# Mutating an antibody against a Nippostrongylus CUB domain-containing protein

The target, a CUB domain-containing protein from Nippostrongylus brasiliensis, possibly one domain of it: MQSLAVRVGYGNSMRDDFDLCHYWIKAQPGKKVQVTIRQISYGYGIDGCVFGGVELKPAKNATTPGYRFCNHNDKEKVITSEGELMPVTVFGRASVMQTILMYKAI

The starting antibody Fv: VH: EVKLVESGGGLVKPGGSLKLSCAASGFTLSSYYMSWVRQTADKRLEWVASILNGGYTYYSGSVKGRFTISRDIARNILYLQMSSLRSEDTAMYYCAREEYRYFALDHWGQGTLVTVSS VL: DVVVTQTPLSLPVSLGDQASISCRSSEVMRDADGNALIEWYLQKPGQSPKLLIYKASNRYPGVPDRFSGSGSGTDFTLKISRVEAEDLGVYYCFDANLESPKFGGGTKLEIK

Backbone model:
Amino acid sequence: MQSLAVRVGYGNSMRDDFDLCHYWIKAQPGKKVQVTIRQISYGYGIDGCVFGGVELKPAKNATTPGYRFCNHNDKEKVITSEGELMPVTVFGRASVMQTILMYKAI
Amino acid sequence: EVKLVESGGGLVKPGGSLKLSCAASGFTLSSYYMSWVRQTADKRLEWVASILNGGYTYYSGSVKGRFTISRDIARNILYLQMSSLRSEDTAMYYCAREEYRYFALDHWGQGTLVTVSS
Amino acid sequence: DVVVTQTPLSLPVSLGDQASISCRSSEVMRDADGNALIEWYLQKPGQSPKLLIYKASNRYPGVPDRFSGSGSGTDFTLKISRVEAEDLGVYYCFDANLESPKFGGGTKLEIK
Repeated sequence: MQSLAVRVGYGNSMRDDFDLCHYWIKAQPGKKVQVTIRQISYGYGIDGCVFGGVELKPAKNATTPGYRFCNHNDKEKVITSEGELMPVTVFGRASVMQTILMYKAI
Repeated sequence: EVKLVESGGGLVKPGGSLKLSCAASGFTLSSYYMSWVRQTADKRLEWVASILNGGYTYYSGSVKGRFTISRDIARNILYLQMSSLRSEDTAMYYCAREEYRYFALDHWGQGTLVTVSS
Repeated sequence: DVVVTQTPLSLPVSLGDQASISCRSSEVMRDADGNALIEWYLQKPGQSPKLLIYKASNRYPGVPDRFSGSGSGTDFTLKISRVEAEDLGVYYCFDANLESPKFGGGTKLEIK
């Protein structure tokens, strides 16, 4: 079990462009990636995550839409990849958002 | 020049209440994460509470439900409201700033002493 | 709860010696670049703590290069290559866990 702590966003100003963090969680061959959302900062839970959030893309097909999470009530949700790779994008364009993901190979 | 000045400490009886203040200058509180850290007489340090720049708050288990961290953004003041005080809350209370890119407490005040005693 | 164990509790040295302080944490968080959220602080007598090392191995601006941090997994070390008089005081390891931050018990660096 490993943890990923990510902070994205801006101080007191909102911008039109997103501050982004891209990370690829990769398991050993033959294993899958299980990600648990430990924390998402309060204040970004708006429809469509228009101010920021976390996107997880568990599907092998890159054209398949990912899951987006931006509410502090999304904590403890678990997403498992179909293959060895879980692409993660954390994004924000308002106040700095803090996200904690826990992950392991299964 | 970043400065943090704590005030409001003093002697209080068990079960009492006290409100600490931390006046910040040289930066805007709402652009940083802020914490209270306390130091007991044996020199042990204990994190007490944090408030993130978006307003989300965290508390140590030892103070949760009894202490409230808050801030006045317009006056640039951080607060710690302490209630139901116990003798084990006796400590020097520091406010500290966290630079979010470092995940670290890069500036500390001089502290204010709280003594909880009969 | 996170448990942070720091050794030794007291470290007597002569000026010019190398000093080494150990820290073990039961849970270590990492940032997106893989850096452990482990920090070192120095509290000199009569002062508040000051940041020395962040993310396990990065010196805070203005910290002399005789201070170095290292570690992996759950085990971390602060080294001082040549102790000077201004280095005396209490060193604290800090697990900057974003839910349950914890300080180690401290290591007093003092003259033999």

HC and LC mark the antibody's heavy and light chains, each numbered sequentially rather than by an antibody scheme. The site lies mostly on target strands. Target Arg7 meets HC Tyr33, Glu98, Tyr100 and Phe103, while the LC reaches target Ala5, Arg38, Gln98 and Ile100.

Every structure and binding effect here is computed, not measured. Each mutant is made from, and compared with, the best design so far, called the working design.

## LC p.Leu37Phe

Problem: LC Leu37, in CDR-L1, grazes target Ala5. What does an aromatic ring do here?

Solution: It is predicted to diminish binding. No reliable pose emerges, and the ring may be too bulky for this spot. Leucine stays.

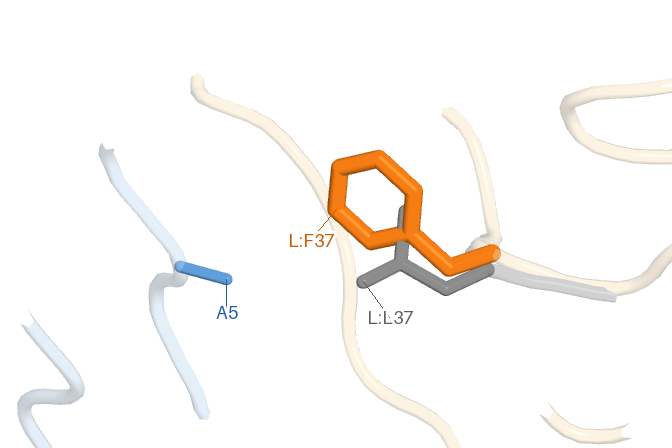
LC p.Leu37Phe is overlaid on the earlier pose near target Ala5, with the old side chain gray, the new one orange and target residues blue. The close-ups each come from a single predicted structure, whose polar contacts are dashed; the discussion ignores those that don't recur across predictions.

## HC p.Thr28Tyr and HC p.Leu52Phe

Problem: HC Thr28, in CDR-H1, has no lasting target contact, and HC Leu52, in CDR-H2, rests against target Gln98. How do two aromatics fare?

Solution: The pair is predicted to be harmless but no real gain, and is not kept. Tyr28 makes no lasting contact either. Phe52 touches target Ser41 as well as Gln98, so there seems to be room for a ring.

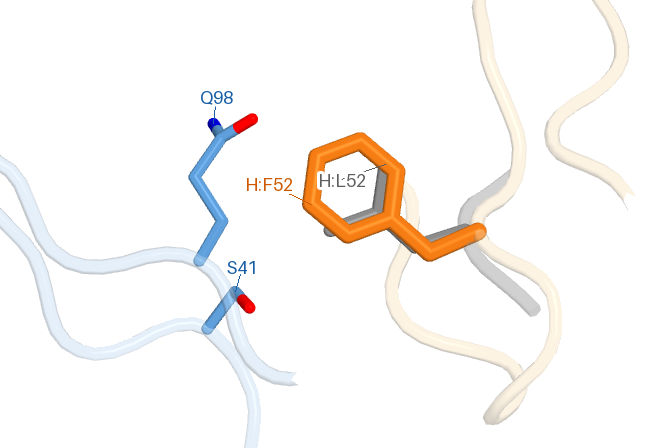
HC p.Leu52Phe is shown with target Ser41 and Gln98.

## HC p.Glu98Gln

Problem: HC Glu98, in CDR-H3, forms a salt bridge with target Arg7. Can a neutral amide stand in?

Solution: The mutation is predicted to be harmful, and the pose becomes uncertain. Glutamine has nearly the same shape, which points to the lost charge as the cause.

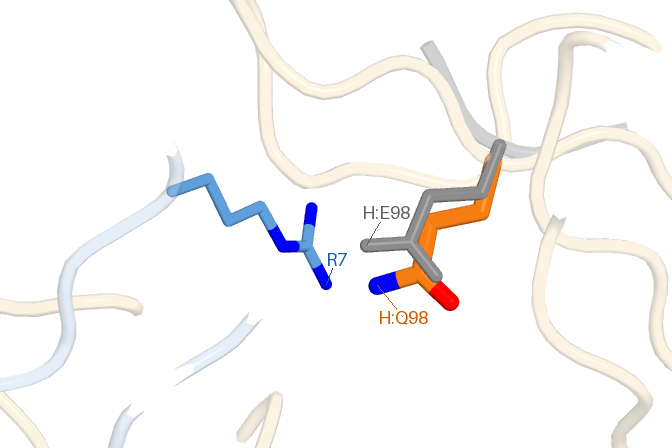
HC p.Glu98Gln is overlaid on the earlier pose beside target Arg7.

## HC p.Glu98Ser

Problem: What if a small hydroxyl side chain replaces HC Glu98, the salt-bridge partner of target Arg7?

Solution: Serine is predicted to diminish binding and gives no dependable pose. Both replacements remove the negative charge that probably holds Arg7, so Glu98 remains.

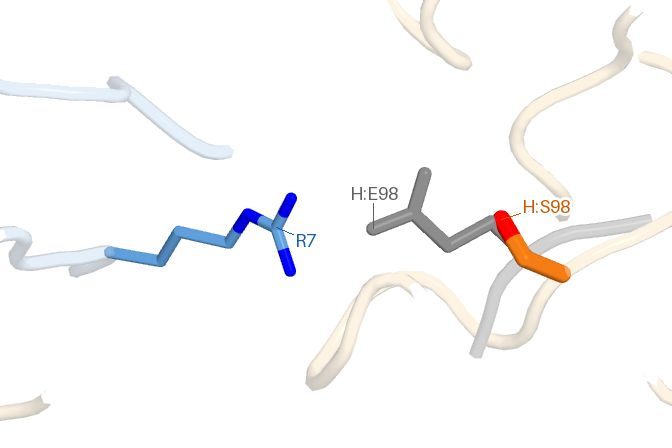
HC p.Glu98Ser is shown with target Arg7.

## HC p.Ser30Asp and HC p.Tyr56Lys

Problem: HC Ser30, in CDR-H1, makes no consistent contact, while HC Tyr56, in CDR-H2, lies against target Tyr42. What follows from charging both?

Solution: Together they are predicted to be harmful, and both are dropped. With no clear pose, the cost could come from either new charge or from the lost aromatic contact.

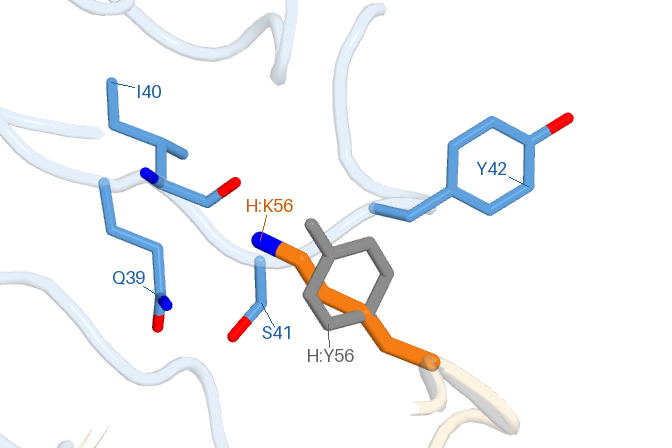
HC p.Tyr56Lys is overlaid on the earlier pose near target Gln39, Ile40, Ser41 and Tyr42.

## HC p.Leu52Ser and HC p.Phe103Met

Problem: HC Leu52 touches target Gln98, and HC Phe103, in CDR-H3, presses on target Arg7. How do a small polar residue and a flexible one compare?

Solution: This mutant is predicted to diminish binding sharply and is set aside. Its pose is unresolved. An aromatic face suits arginine's flat, charged end, so losing Phe103 may matter, though Ser52 could share the blame.

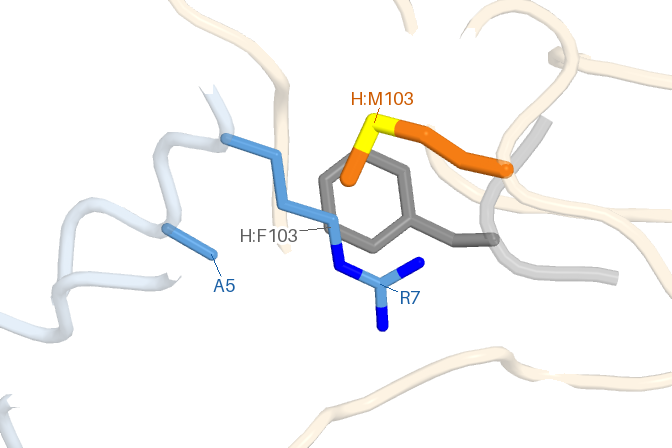
HC p.Phe103Met is shown with target Ala5 and Arg7.

## HC p.Tyr56Gln and LC p.Ala32Pro

Problem: HC Tyr56 leans on target Tyr42. LC Ala32, in CDR-L1, brushes target Leu4, Ala5, Val6, Cys21 and Tyr23. What do glutamine and proline bring?

Solution: The pair is predicted to boost binding, and both enter the working design. Gln56 contacts target Ser41 and Tyr42, Pro32 settles against target Leu4, Val6 and Cys21, and HC Ser31 gains contact with target Gly11. Proline may fill this nonpolar patch while stiffening the loop, but neither mutation is tested alone.

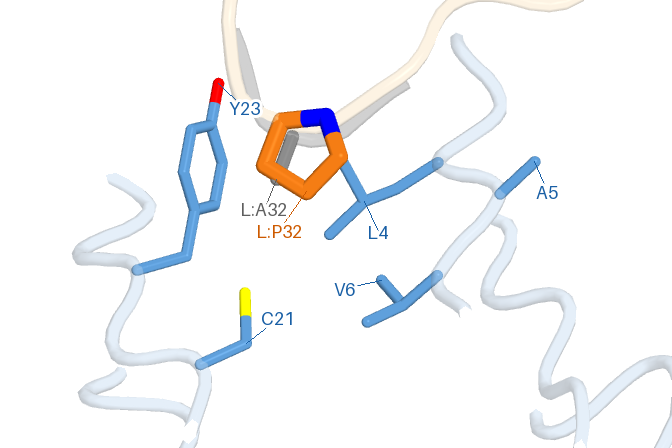
LC p.Ala32Pro is shown with target Leu4, Ala5, Val6, Cys21 and Tyr23.

## LC p.Arg30Ile

Problem: LC Arg30, in CDR-L1, shares a main-chain hydrogen bond with target Ala5. What happens with a branched, nonpolar side chain?

Solution: Isoleucine is predicted to be helpful and is carried forward. It keeps that bond, adds another to the backbone of target Ser3, and lies against target Gln2 and Leu4. LC Met29 gains target Ser3 and Ala5, while HC Ser31 leaves target Gly11. Beta-branched residues favor extended backbones, which probably helps the loop pair with the target strand.

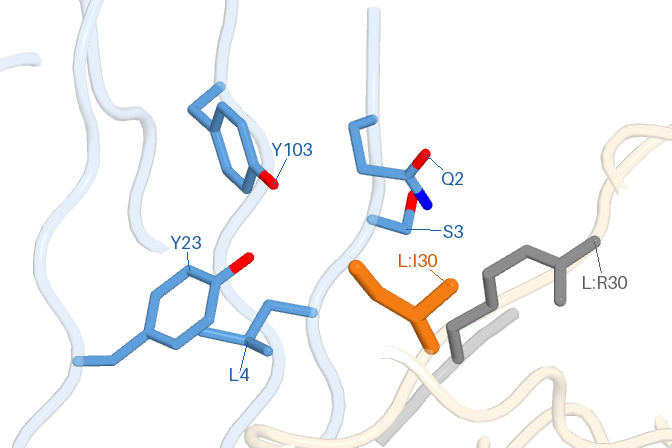
LC p.Arg30Ile is shown with target Gln2, Ser3, Leu4, Tyr23 and Tyr103.

## HC p.Phe103Asn and LC p.Leu98Phe

Problem: HC Phe103 sits against target Arg7, and LC Leu98, in CDR-L3, against target Ala5, Gln98 and Ile100. What if the first loses a ring and the second gains one?

Solution: The exchange is predicted to be very harmful and is discarded. Asn103 hydrogen-bonds to target Arg7. Phe98 keeps leucine's contacts, reaches Arg7 and adds a backbone hydrogen bond with target Gln98, and LC Glu27 forms a salt bridge with target Arg38. However, HC Tyr100 loses both its packing and its backbone bond with Arg7, a disruption that may outweigh the gains.

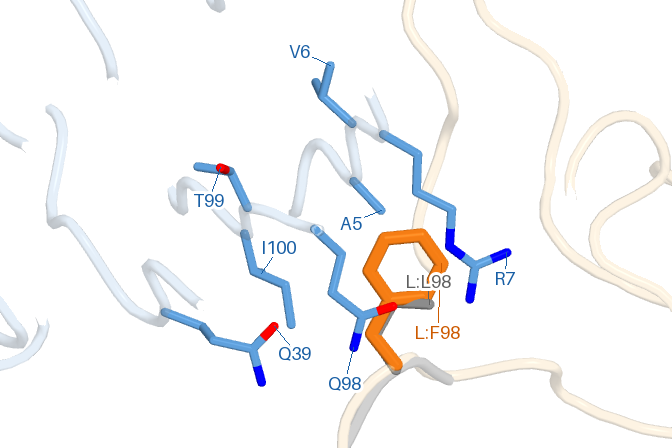
LC p.Leu98Phe is shown with target residues including Ala5, Arg7, Gln98 and Ile100.

## HC p.Tyr100Gly and LC p.Met29Tyr

Problem: HC Tyr100, in CDR-H3, touches target Arg7 and Val96 and makes a backbone hydrogen bond to Arg7. LC Met29, in CDR-L1, contacts target Ser3, Ala5 and Ile100. What comes of shrinking one and enlarging the other?

Solution: The combination is predicted to diminish binding greatly, with no trustworthy pose. Glycine gives up the ring's packing, and tyrosine may crowd a space that flexible methionine fits. Neither is adopted.

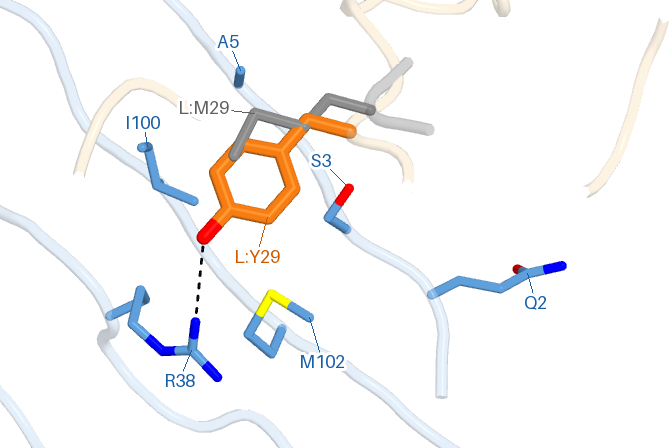
LC p.Met29Tyr is shown with target residues including Ser3, Ala5, Arg38 and Ile100.

## HC p.Gly54Arg and HC p.Tyr100Arg

Problem: HC Gly54, in CDR-H2, skims target Ser95, and HC Tyr100 covers target Arg7 and Val96. How does the site take two arginines?

Solution: They are predicted to be severely harmful and are rejected. The pose is uncertain, but Arg100 may repel target Arg7 besides removing the ring, and position 54 may lack room for a side chain.

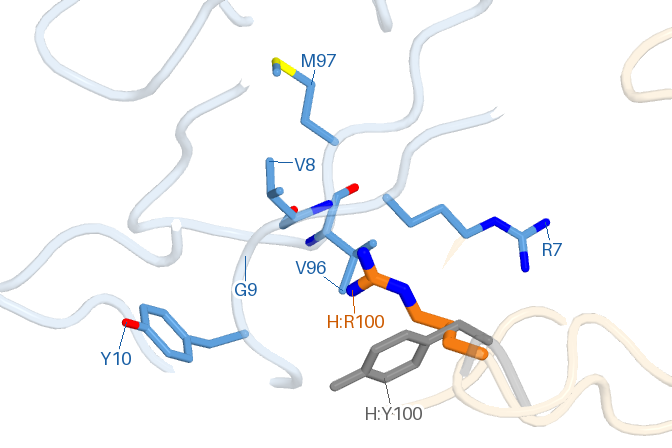
HC p.Tyr100Arg is overlaid on the earlier pose near target residues including Arg7, Val96 and Met97.

## LC p.Ile30Leu

Problem: LC Ile30 contacts target Gln2 and Leu4 and pairs with the backbone of target Ser3 and Ala5. Is its isomer equivalent?

Solution: Leucine is predicted to diminish binding, so isoleucine stays. The backbone bonds and the Gln2 contact survive, but the Leu4 contact goes. Like the original arginine, leucine lacks a beta branch, suggesting that shape matters beyond hydrophobicity.

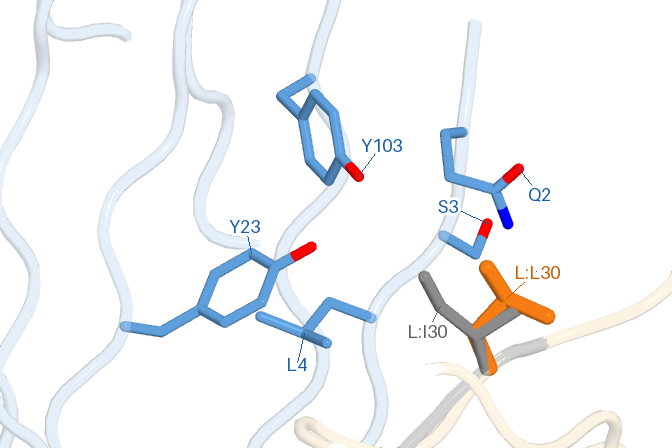
LC p.Ile30Leu is shown with target Gln2, Ser3, Leu4, Tyr23 and Tyr103.

## HC p.Gly54Ala and LC p.Pro32Val

Problem: HC Gly54 lightly touches target Ser95, and LC Pro32 nestles against target Leu4, Val6 and Cys21. What do two small nonpolar replacements do?

Solution: This mutant is predicted to be strongly harmful, lacks a settled pose and is not kept. Glycine and proline have unusual backbone preferences, so either replacement could reshape its loop.

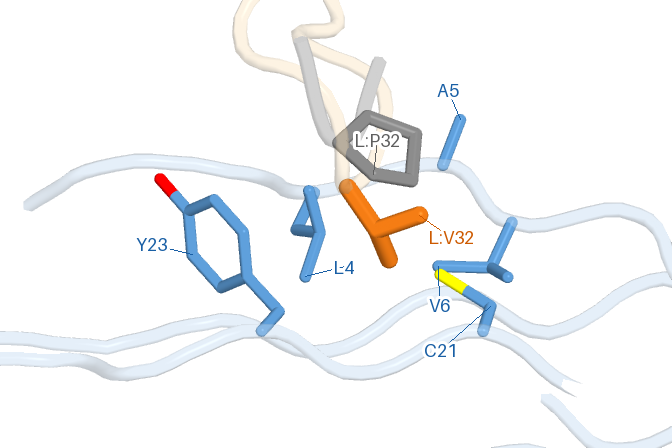
LC p.Pro32Val is overlaid on the earlier pose near target Leu4, Ala5, Val6, Cys21 and Tyr23.

## HC p.Ser31Gln and LC p.Asp31Asn

Problem: In the working design, HC Ser31, in CDR-H1, hydrogen-bonds to target Asn12. LC Asp31, in CDR-L1, grazes target Leu4 and Ala5. How do two amides perform?

Solution: They are predicted to diminish binding substantially, and neither is retained. Gln31 touches Asn12 without the hydrogen bond, while Asn31 keeps the same faint contacts. LC Pro32 gains target Tyr23, and LC Ile30 loses target Gln2. These modest shifts do not readily explain so large a drop.

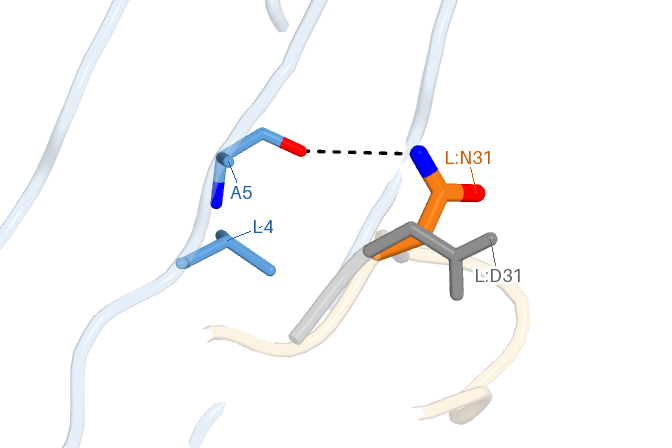
LC p.Asp31Asn is shown with target Leu4 and Ala5.

## HC p.Leu52Asp and HC p.Phe103Ser

Problem: HC Leu52 meets target Gln98, and HC Phe103 meets target Arg7. What if both become short and polar?

Solution: The result is predicted to be very harmful, with no credible pose, so both originals stay. Every mutant lacking Phe103 fares much worse, which suggests the ring matters, although each carries a second mutation.

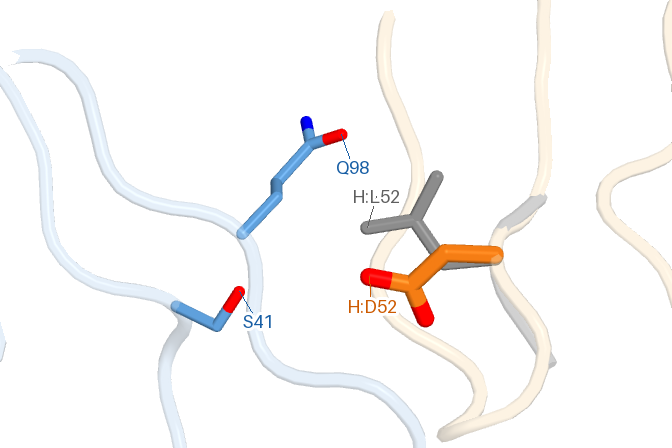
HC p.Leu52Asp is overlaid on the earlier pose near target Ser41 and Gln98.

## HC p.Tyr102Leu

Problem: HC Tyr102, in CDR-H3, has no persistent contact with the target. Does leucine make a difference?

Solution: It is predicted to boost binding and joins the working design. Leu102 has no persistent contact either, so the contacts offer no explanation. An indirect effect on loop shape is possible.

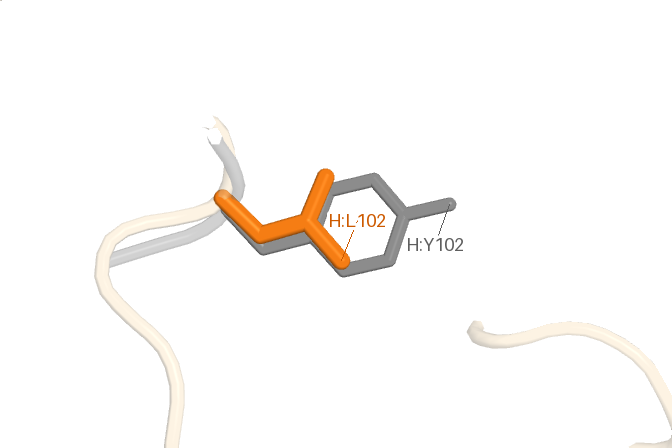
HC p.Tyr102Leu is shown, with no target residue close enough to draw.

## HC p.Leu52His and LC p.Leu98Gln

Problem: HC Leu52 rests on target Gln98, and LC Leu98 on target Ala5, Gln98 and Ile100. What happens when both turn polar?

Solution: The pair is predicted to be helpful, and both are kept. LC Gln98 loses Ala5 but retains the other two contacts and hydrogen-bonds to target Arg7. His52 only brushes target Gln39 and Gln98. LC Met29 gains target Leu4, while HC Tyr33 leaves target Val96 and HC Gln56 leaves target Ser41. The new bond to Arg7 is a plausible cause, though the mutations are not separated.

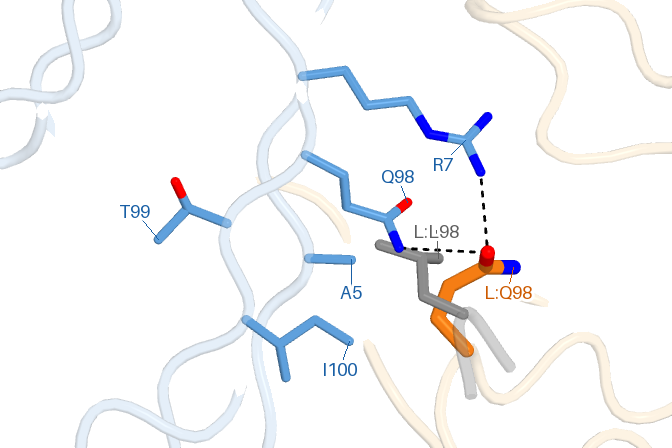
LC p.Leu98Gln is shown with target Ala5, Arg7, Gln98, Thr99 and Ile100.

## The final design

The best design overall: VH: EVKLVESGGGLVKPGGSLKLSCAASGFTLSSYYMSWVRQTADKRLEWVASIHNGGQTYYSGSVKGRFTISRDIARNILYLQMSSLRSEDTAMYYCAREEYRLFALDHWGQGTLVTVSS VL: DVVVTQTPLSLPVSLGDQASISCRSSEVMIDPDGNALIEWYLQKPGQSPKLLIYKASNRYPGVPDRFSGSGSGTDFTLKISRVEAEDLGVYYCFDANQESPKFGGGTKLEIK

It carries HC p.Leu52His, p.Tyr56Gln and p.Tyr102Leu, with LC p.Arg30Ile, p.Ala32Pro and p.Leu98Gln. It is predicted to bind far better than the start, and its interface is modelled with confidence.

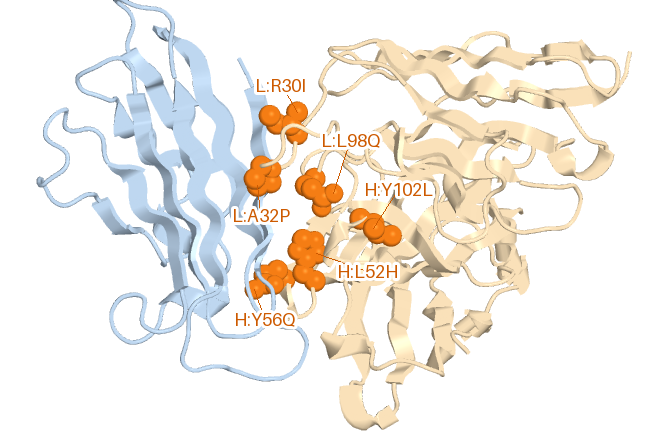
The whole final complex is shown with the target pale blue, the binder pale orange and side chains that differ from the start as orange spheres.

## What this target wants

The predictions favor surrounding target Arg7 with a negative charge at HC Glu98 and aromatic residues at HC Tyr33, Tyr100 and Phe103. In the final model Tyr100 holds Arg7 through a backbone hydrogen bond and rests on target Val96. An amide at LC Gln98 offers Arg7 another hydrogen bond.

Along target Gln2 to Val6, they favor backbone pairing with CDR-L1, supported by flexible LC Met29, beta-branched LC Ile30 and compact LC Pro32. Around these regions, LC Glu99 forms a salt bridge with target Arg38, HC Asn53 bonds to the backbone of target Val96, and HC Tyr58 touches target Gln39, though none of the three is varied. Away from the target, leucine is preferred over tyrosine at HC 102.

The predictions argue against neutralizing HC Glu98 or placing phenylalanine at LC 37 or leucine at LC 30. Less certainly, since the evidence comes from paired mutations, they discourage replacing HC Gly54, Tyr100, Phe103 or LC Pro32. Extra contacts seem to be a poor trade when they disturb the hold on target Arg7.